# Fitting a minibinder to a helical face of a DUF222 protein

A helical surface that mixes hydrophobic side chains, small polar groups and charged residues asks a lot of a binder, which must cover the nonpolar patches without stranding polar atoms away from water. The target here, a DUF222 domain-containing protein from the Terrabacteria group, presents such a surface.

Target sequence: MLSRPTTAQILEDCRRELSEVVAPALSDEAAAVSLAMLDEVLRNCAVRASHEIAWMMEEIDSMTAYAAEVAETVEDDTAISTALATHRASLADSLHLDDVCISYSTAGHCLAEALGTARVGGSTDLLRRGRALLAERMEREDEIKGDWGFVGRG

The starting design is a 64-residue minibinder that meets these helices with three strands and nearby loops.

Starting sequence: DPYDVDVSKYPPVPNSIVSAAYTDKDGNVVIYYAAKTEDEDGEEIYRELKRIYKDGKLIKEEYL

The predicted pose of the binder on its target:
Amino acid sequence: MLSRPTTAQILEDCRRELSEVVAPALSDEAAAVSLAMLDEVLRNCAVRASHEIAWMMEEIDSMTAYAAEVAETVEDDTAISTALATHRASLADSLHLDDVCISYSTAGHCLAEALGTARVGGSTDLLRRGRALLAERMEREDEIKGDWGFVGRG
Amino acid sequence: DPYDVDVSKYPPVPNSIVSAAYTDKDGNVVIYYAAKTEDEDGEEIYRELKRIYKDGKLIKEEYL
């Protein structure tokens, strides 16, 4: 059945097998370190499998809304308007991961153009609010990665 | 698709995450990072770093 077990539940079952069967059977210190690193990767994947689509959709909305606000506020909005047009063209009526990832990337580009524009021609408050979005994105990524710091694919 | 960039091929930036990446019309790879930095007083400040790569080599870097 597609809805059960969820991918996250399967990953947690793998973690349980590692902790209950494999870890107790290891005596080599390097292997034990490798197992702990693998366990942390599986934990990260379980968090991503549960949330990544919903979190990307939330972040797309906040990034594009900010970019649209900056475009309405500043005199030269060409770079932002071009990025927003590209974002709109990238939208698919789809929740498939690859489709959402494309829209997320184009939305992130909108934020980047908006921040660059707000720094030069926007208000201090507008720039501060855009930088707060960067902080929120980094906090979400830290929640997924924890202390590992392993860089995934883009 | 210009937004399908394998960012793992590029050096990581400390205290950052990739926020966007794309390949421009000239084949340059543009990568944006949300980066935790410090201001002159040592207070935490979040900025966007833009890097441009040509043929795998960093040709431009700037904070936005």

All structures and all gains or losses in binding described here are computed predictions, untested by experiment. Each variant is made from the best design so far, called the parent, and is compared with it.

## Serine 19 to methionine

Binder Ser19, on the first strand, makes a backbone hydrogen bond to target Arg137. Methionine is expected to make little difference, so the parent stays. Met19 reaches target Leu111, Ala112 and Leu134, but the binder shifts and its Ala34 leaves target Met138. The gains and losses may cancel.

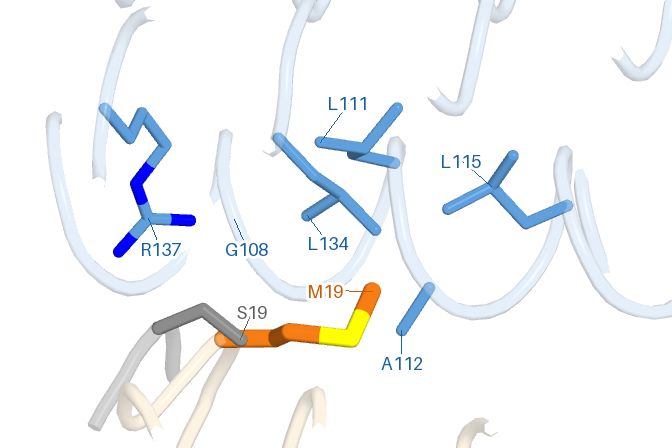
Serine 19 to methionine, with the old side chain gray, the new one orange, and target residues including Leu111, Ala112, Leu134 and Arg137 blue. Dashes in these pictures mark polar contacts in a single prediction; the text goes by what most predictions agree on, which may be fewer bonds.

## Tyrosine 3 to isoleucine and tyrosine 46 to serine

The binder's loop residue Tyr3 lies against target Thr86, Ser105, Thr106 and His109, hydrogen bonding to the histidine. Tyr46, on the third strand, covers target Ala135 and Met138. Replacing both is expected to hurt. Ile3 touches target Cys101 and Ile102 instead, while Ser46 meets target Leu134 and Ala135 but misses Met138. Losing either broad ring could be responsible.

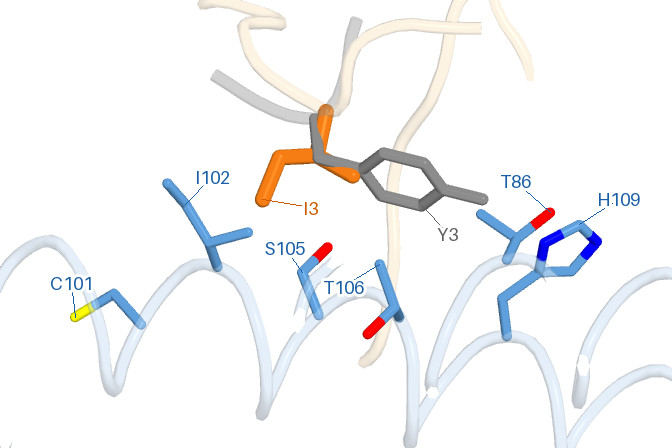
Tyrosine 3 to isoleucine, near target Thr86, Cys101, Ile102, Ser105, Thr106 and His109.

## Isoleucine 45 to tyrosine and glutamate 48 to tyrosine

On the binder's third strand, Ile45 only grazes target Arg131, and Glu48 rests on target Ala112, Leu115 and Leu134. The two tyrosines are expected to hurt. Yet Tyr45 settles against Arg131, and Tyr48 adds target Leu111 and a hydrogen bond to target Arg137. Binder Leu64 does lose target Ala112, but the contacts offer no clear explanation.

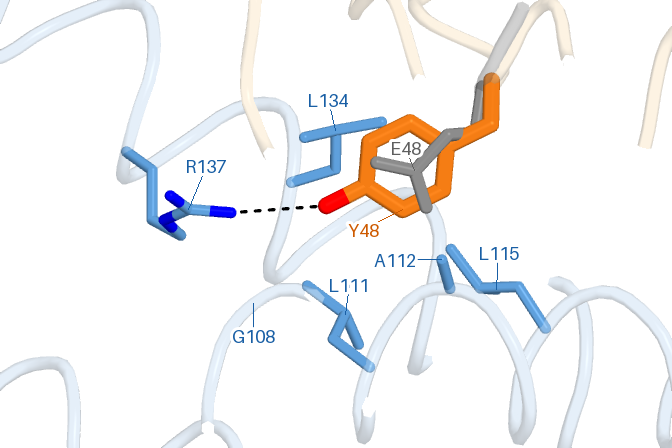
Glutamate 48 to tyrosine, among target residues including Leu111, Ala112, Leu115, Leu134 and Arg137.

## Aspartate 6 to glutamate

Asp6, in a binder loop, just brushes target Arg153. Lengthening it by one carbon is expected to neither help nor hurt, and the substitution is not kept. Glu6 finds no lasting partner, which suggests that this position contributes little.

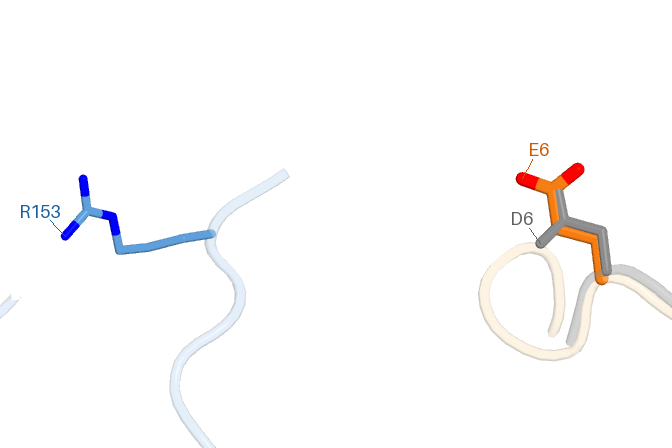
Aspartate 6 to glutamate, shown with target Arg153.

## Tyrosine 3 to arginine and arginine 47 to alanine

Binder Tyr3 spans the patch around target His109, while third-strand Arg47 sits close to another positive charge, target Arg131. This pair is expected to hurt. Arg3 touches only target Ile102, and Ala47 contacts Arg131 without the like charge. The lost tyrosine contacts are a plausible cause, although the two substitutions cannot be separated.

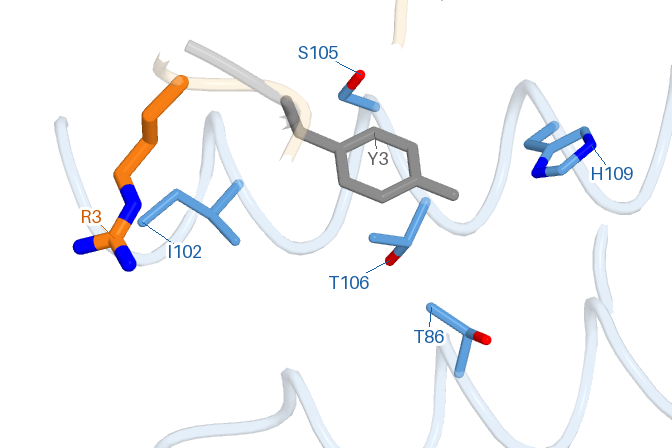
Tyrosine 3 to arginine, beside target Thr86, Ile102, Ser105, Thr106 and His109.

## Leucine 64 to phenylalanine

The binder's last residue, Leu64, leans on target Ala112. Phenylalanine is expected to leave binding about the same, so leucine remains. The ring keeps Ala112 and extends to target Leu115, Gly116 and Arg119. A larger hydrophobic group apparently fits here without adding much.

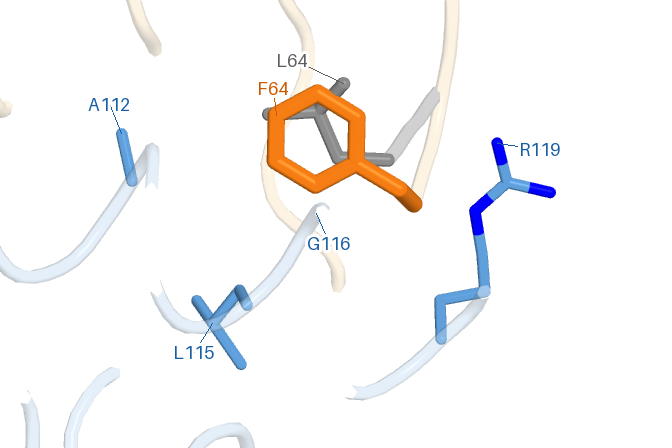
Leucine 64 to phenylalanine, with target Ala112, Leu115, Gly116 and Arg119.

## Tyrosine 22 to phenylalanine

Tyr22, on the binder's first strand, lies against target His109. Removing its hydroxyl is expected to be neutral, and the parent is retained. Phe22 still meets the histidine, so the ring probably supplies what this contact needs.

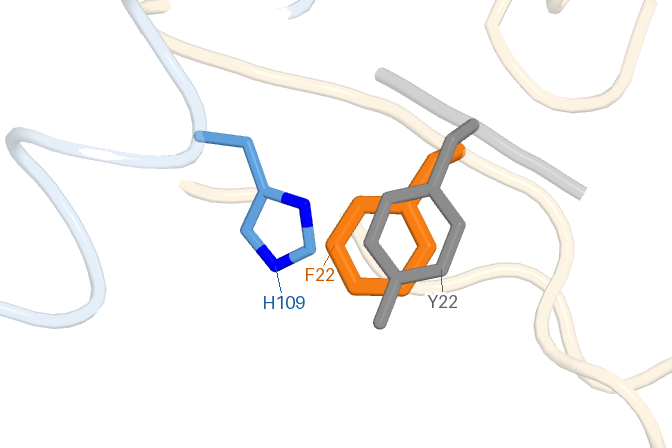
Tyrosine 22 to phenylalanine, next to target His109.

## Alanine 20 to serine

Binder Ala20, also on the first strand, faces target Gly108 and His109. Adding a hydroxyl is expected to help, and this variant becomes the parent.

Ser20 hydrogen bonds to both the backbone and the side chain of target Ser105, and binder Ala21 gains a backbone hydrogen bond to the same residue. Because glycine has no side chain, a strand can approach the helix closely here. Serine seems small enough to fit while pairing with nearby polar atoms.

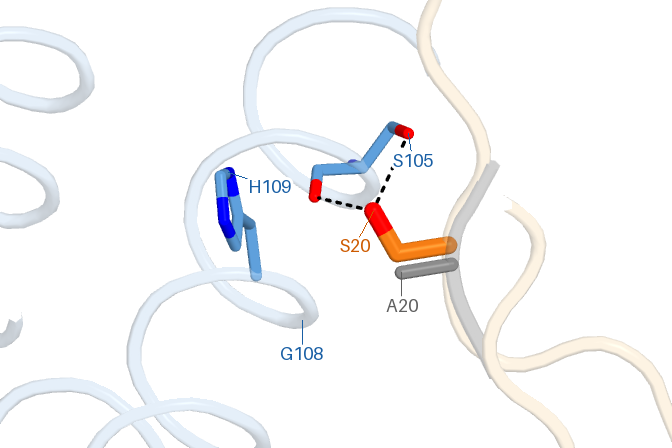
Alanine 20 to serine, opposite target Ser105, Gly108 and His109.

## Alanine 34 to leucine and alanine 35 to lysine

On the binder's second strand, Ala34 touches target Leu134 and Met138, whereas Ala35 has no stable target contact. Enlarging both is expected to hurt. Leu34 meets the same two residues and Lys35 meets none, while binder Ile17 and Ser19 lose contacts with target Arg137, and Ser20 loses a hydrogen bond to target Ser105. Added bulk may be disturbing the neighboring strand.

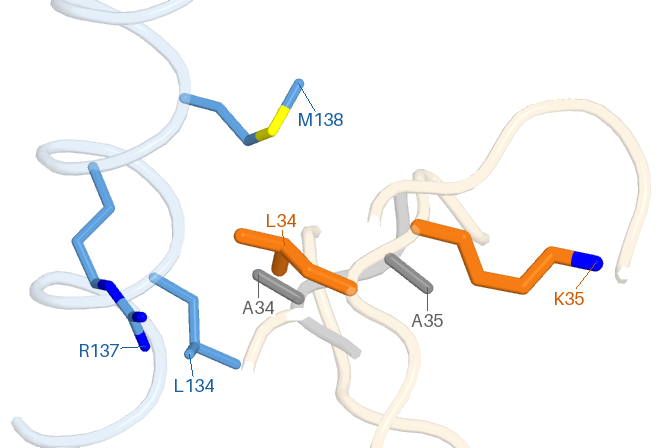
Alanine 34 to leucine and alanine 35 to lysine, with target Leu134, Arg137 and Met138.

## Tyrosine 46 to leucine

In this parent, binder Tyr46 covers target Leu134, Ala135 and Met138. Leucine is expected to hurt badly. It touches the same three residues, although binder Ala34 loses Met138. Having the same neighbors does not guarantee the same fit: a flat ring probably covers this patch better than a branched chain, and aromatic rings often pair well with methionine sulfur.

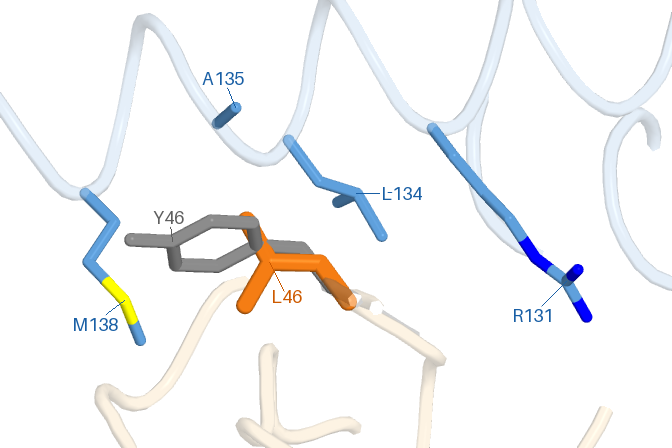
Tyrosine 46 to leucine, alongside target Arg131, Leu134, Ala135 and Met138.

## Leucine 64 to glutamate

Binder Leu64 now rests on target Ala112 and Gly116, with a backbone hydrogen bond to target Arg131. An acid here is expected to hurt considerably. Glu64 forms a salt bridge with Arg131 and a backbone hydrogen bond to target Arg119, but gives up the nonpolar contacts. Since phenylalanine is tolerated in the earlier parent, hydrophobic cover seems more valuable here than an ion pair.

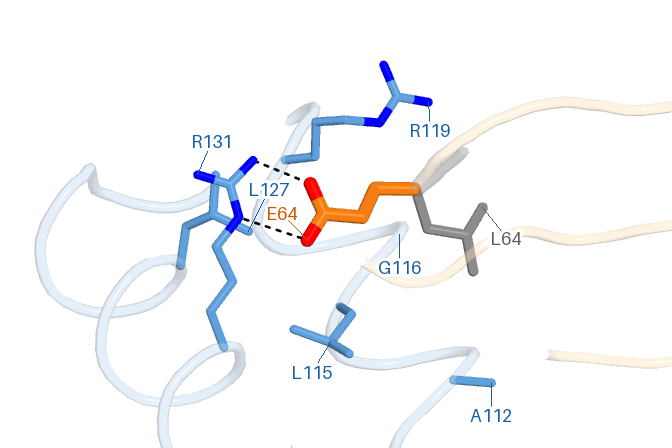
Leucine 64 to glutamate, with target residues including Ala112, Gly116, Arg119 and Arg131.

## Asparagine 15 to tryptophan and serine 19 to methionine

Asn15, in a binder loop, skims target Met138 and Arg153, and binder Ser19 hydrogen bonds to target Arg137. Together the substitutions are expected to help, and both are carried forward.

Trp15 makes only glancing contact with Met138, Met19 lies against Arg137, and binder Tyr3 picks up target Ile102. Methionine may suit the arginine's hydrocarbon stem. However, it is neutral alone in the starting design, and tryptophan is never tried alone, so neither can take the credit.

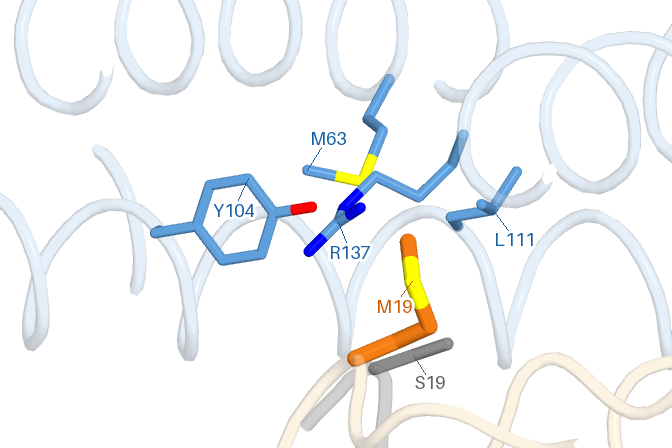
Serine 19 to methionine, shown with target Met63, Tyr104, Leu111 and Arg137.

## Isoleucine 17 to valine

Ile17, on the binder's first strand, contacts target Arg137, Met138 and Glu141. Trimming one carbon is expected to help, and Val17 joins the parent. It keeps all three partners, so the contacts do not explain the gain. Perhaps the shorter side chain, still branched and well suited to a strand, fits with less strain.

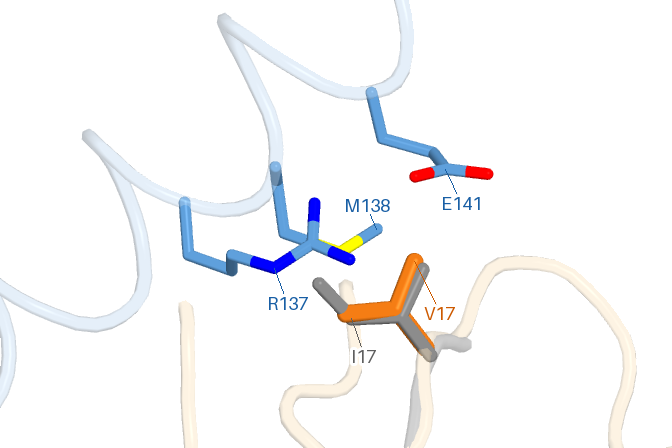
Isoleucine 17 to valine, near target Arg137, Met138 and Glu141.

## Serine 20 to alanine and arginine 47 to glutamate

Binder Ser20 now hydrogen bonds to target Ser105 and the backbone of target His109. Binder Arg47 lies against target Arg131, with target Arg119 nearby. This variant is expected to hurt severely. Ala20 merely touches His109, binder Ala21 loses its bond to Ser105, and Glu47 finds no stable partner despite its complementary charge. The lost hydrogen bonds probably matter, though both substitutions may contribute.

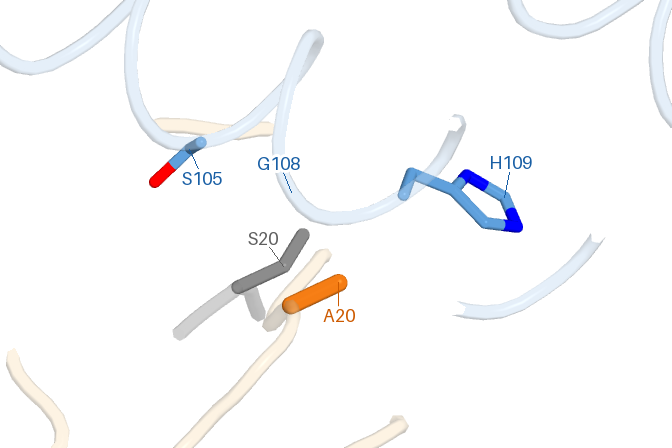
Serine 20 to alanine, facing target Ser105, Gly108 and His109.

## Arginine 47 to tryptophan

Here binder Arg47, which touches target Arg131 despite their shared charge, is replaced on its own. Tryptophan is expected to hurt. It makes no lasting target contact, and binder Met19 moves from target Arg137 to Ala112 and Leu134. Arginines can stack against one another, and such a contact might help seat the binder.

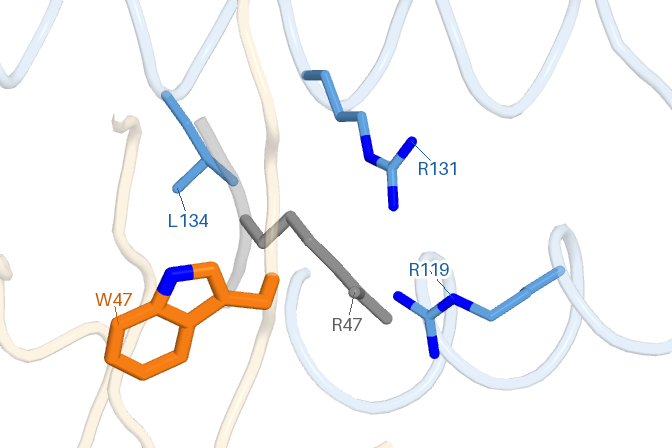
Arginine 47 to tryptophan, with target Arg119, Arg131 and Leu134.

## Serine 20 to glutamate

Binder Ser20 nestles against target Ser105, Gly108 and His109, bonding to the helix backbone. Glutamate is expected to hurt greatly. Glu20 hydrogen bonds to His109 but loses the backbone bonds, and binder Tyr3 comes away from target Thr86 and Ser105. The space is probably too tight for a long, charged side chain.

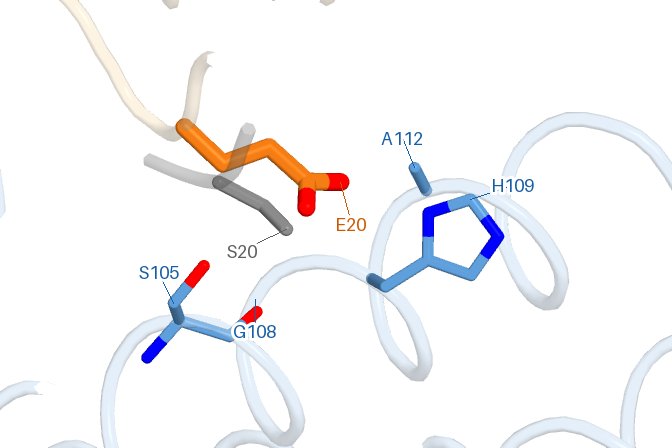
Serine 20 to glutamate, beside target Ser105, Gly108, His109 and Ala112.

## Alanine 34 to leucine

Binder Ala34, against target Leu134 and Met138, now changes without its neighbor. Leucine alone is expected to hurt substantially. It gains target Arg137, while binder Val17 loses both Arg137 and Met138. As in the earlier double substitution, a larger residue 34 appears to crowd residue 17 away from the helix.

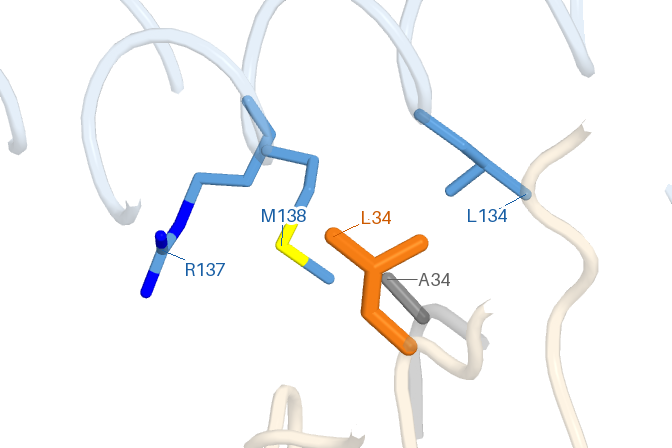
Alanine 34 to leucine, near target Leu134, Arg137 and Met138.

## Arginine 47 to lysine

This substitution keeps the positive charge of binder Arg47, which rests on target Arg131. Lysine is expected to hurt a great deal. Lys47 holds no steady contact, the binder shifts, and its Tyr3 and Ser20 lose hydrogen bonds to target His109 and Ser105, respectively. Arginine's flat guanidinium group, more than charge alone, seems to be what matters.

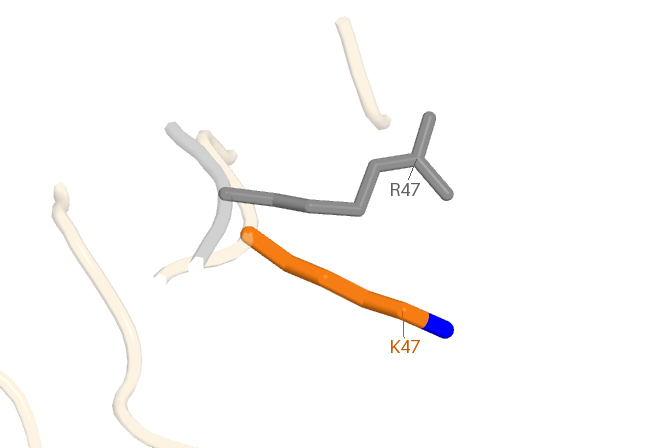
Arginine 47 to lysine, with the parent laid onto the new pose and no target residue close enough to draw.

## What this target wants from a binder

The best design carries asparagine 15 to tryptophan, isoleucine 17 to valine, serine 19 to methionine and alanine 20 to serine. Together they are expected to help greatly relative to the start, and the interface is predicted with confidence.

Final sequence: DPYDVDVSKYPPVPWSVVMSAYTDKDGNVVIYYAAKTEDEDGEEIYRELKRIYKDGKLIKEEYL

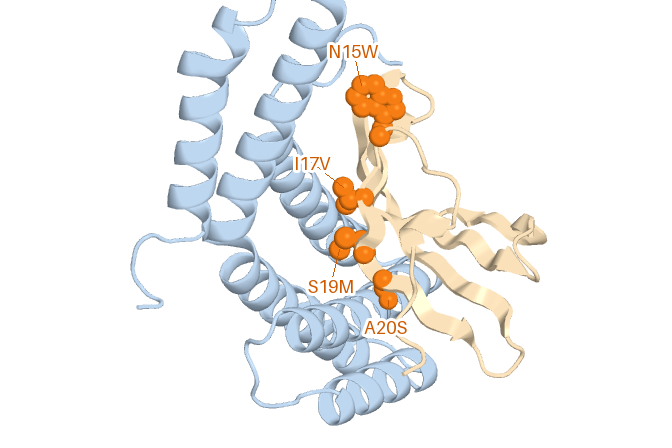
The final complex, with the target pale blue, the binder pale orange and side chains that differ from the start as orange spheres.

Around target Ser105, Gly108 and His109, the predictions favor a small hydrogen-bonding residue at binder position 20, with serine preferred to alanine and strongly preferred to glutamate. Nearby, either tyrosine or phenylalanine serves at position 22. Binder Tyr3 also looks worth keeping, although it is only ever replaced alongside another residue.

Around target Leu134 and Met138, they favor the ring of binder Tyr46, a small alanine at 34 and a compact valine at 17. Binder Trp15 and Met19 are supported as a pair. Toward the target's Arg119 and Arg131, they favor arginine specifically at binder position 47 and a hydrophobic residue at 64.

The predictions disfavor bulk at binder positions 20 and 34, leucine at 46, paired tyrosines at 45 and 48, and trading the hydrophobic residue at 64 for a salt bridge. On this surface, a new contact is best judged together with what it displaces elsewhere.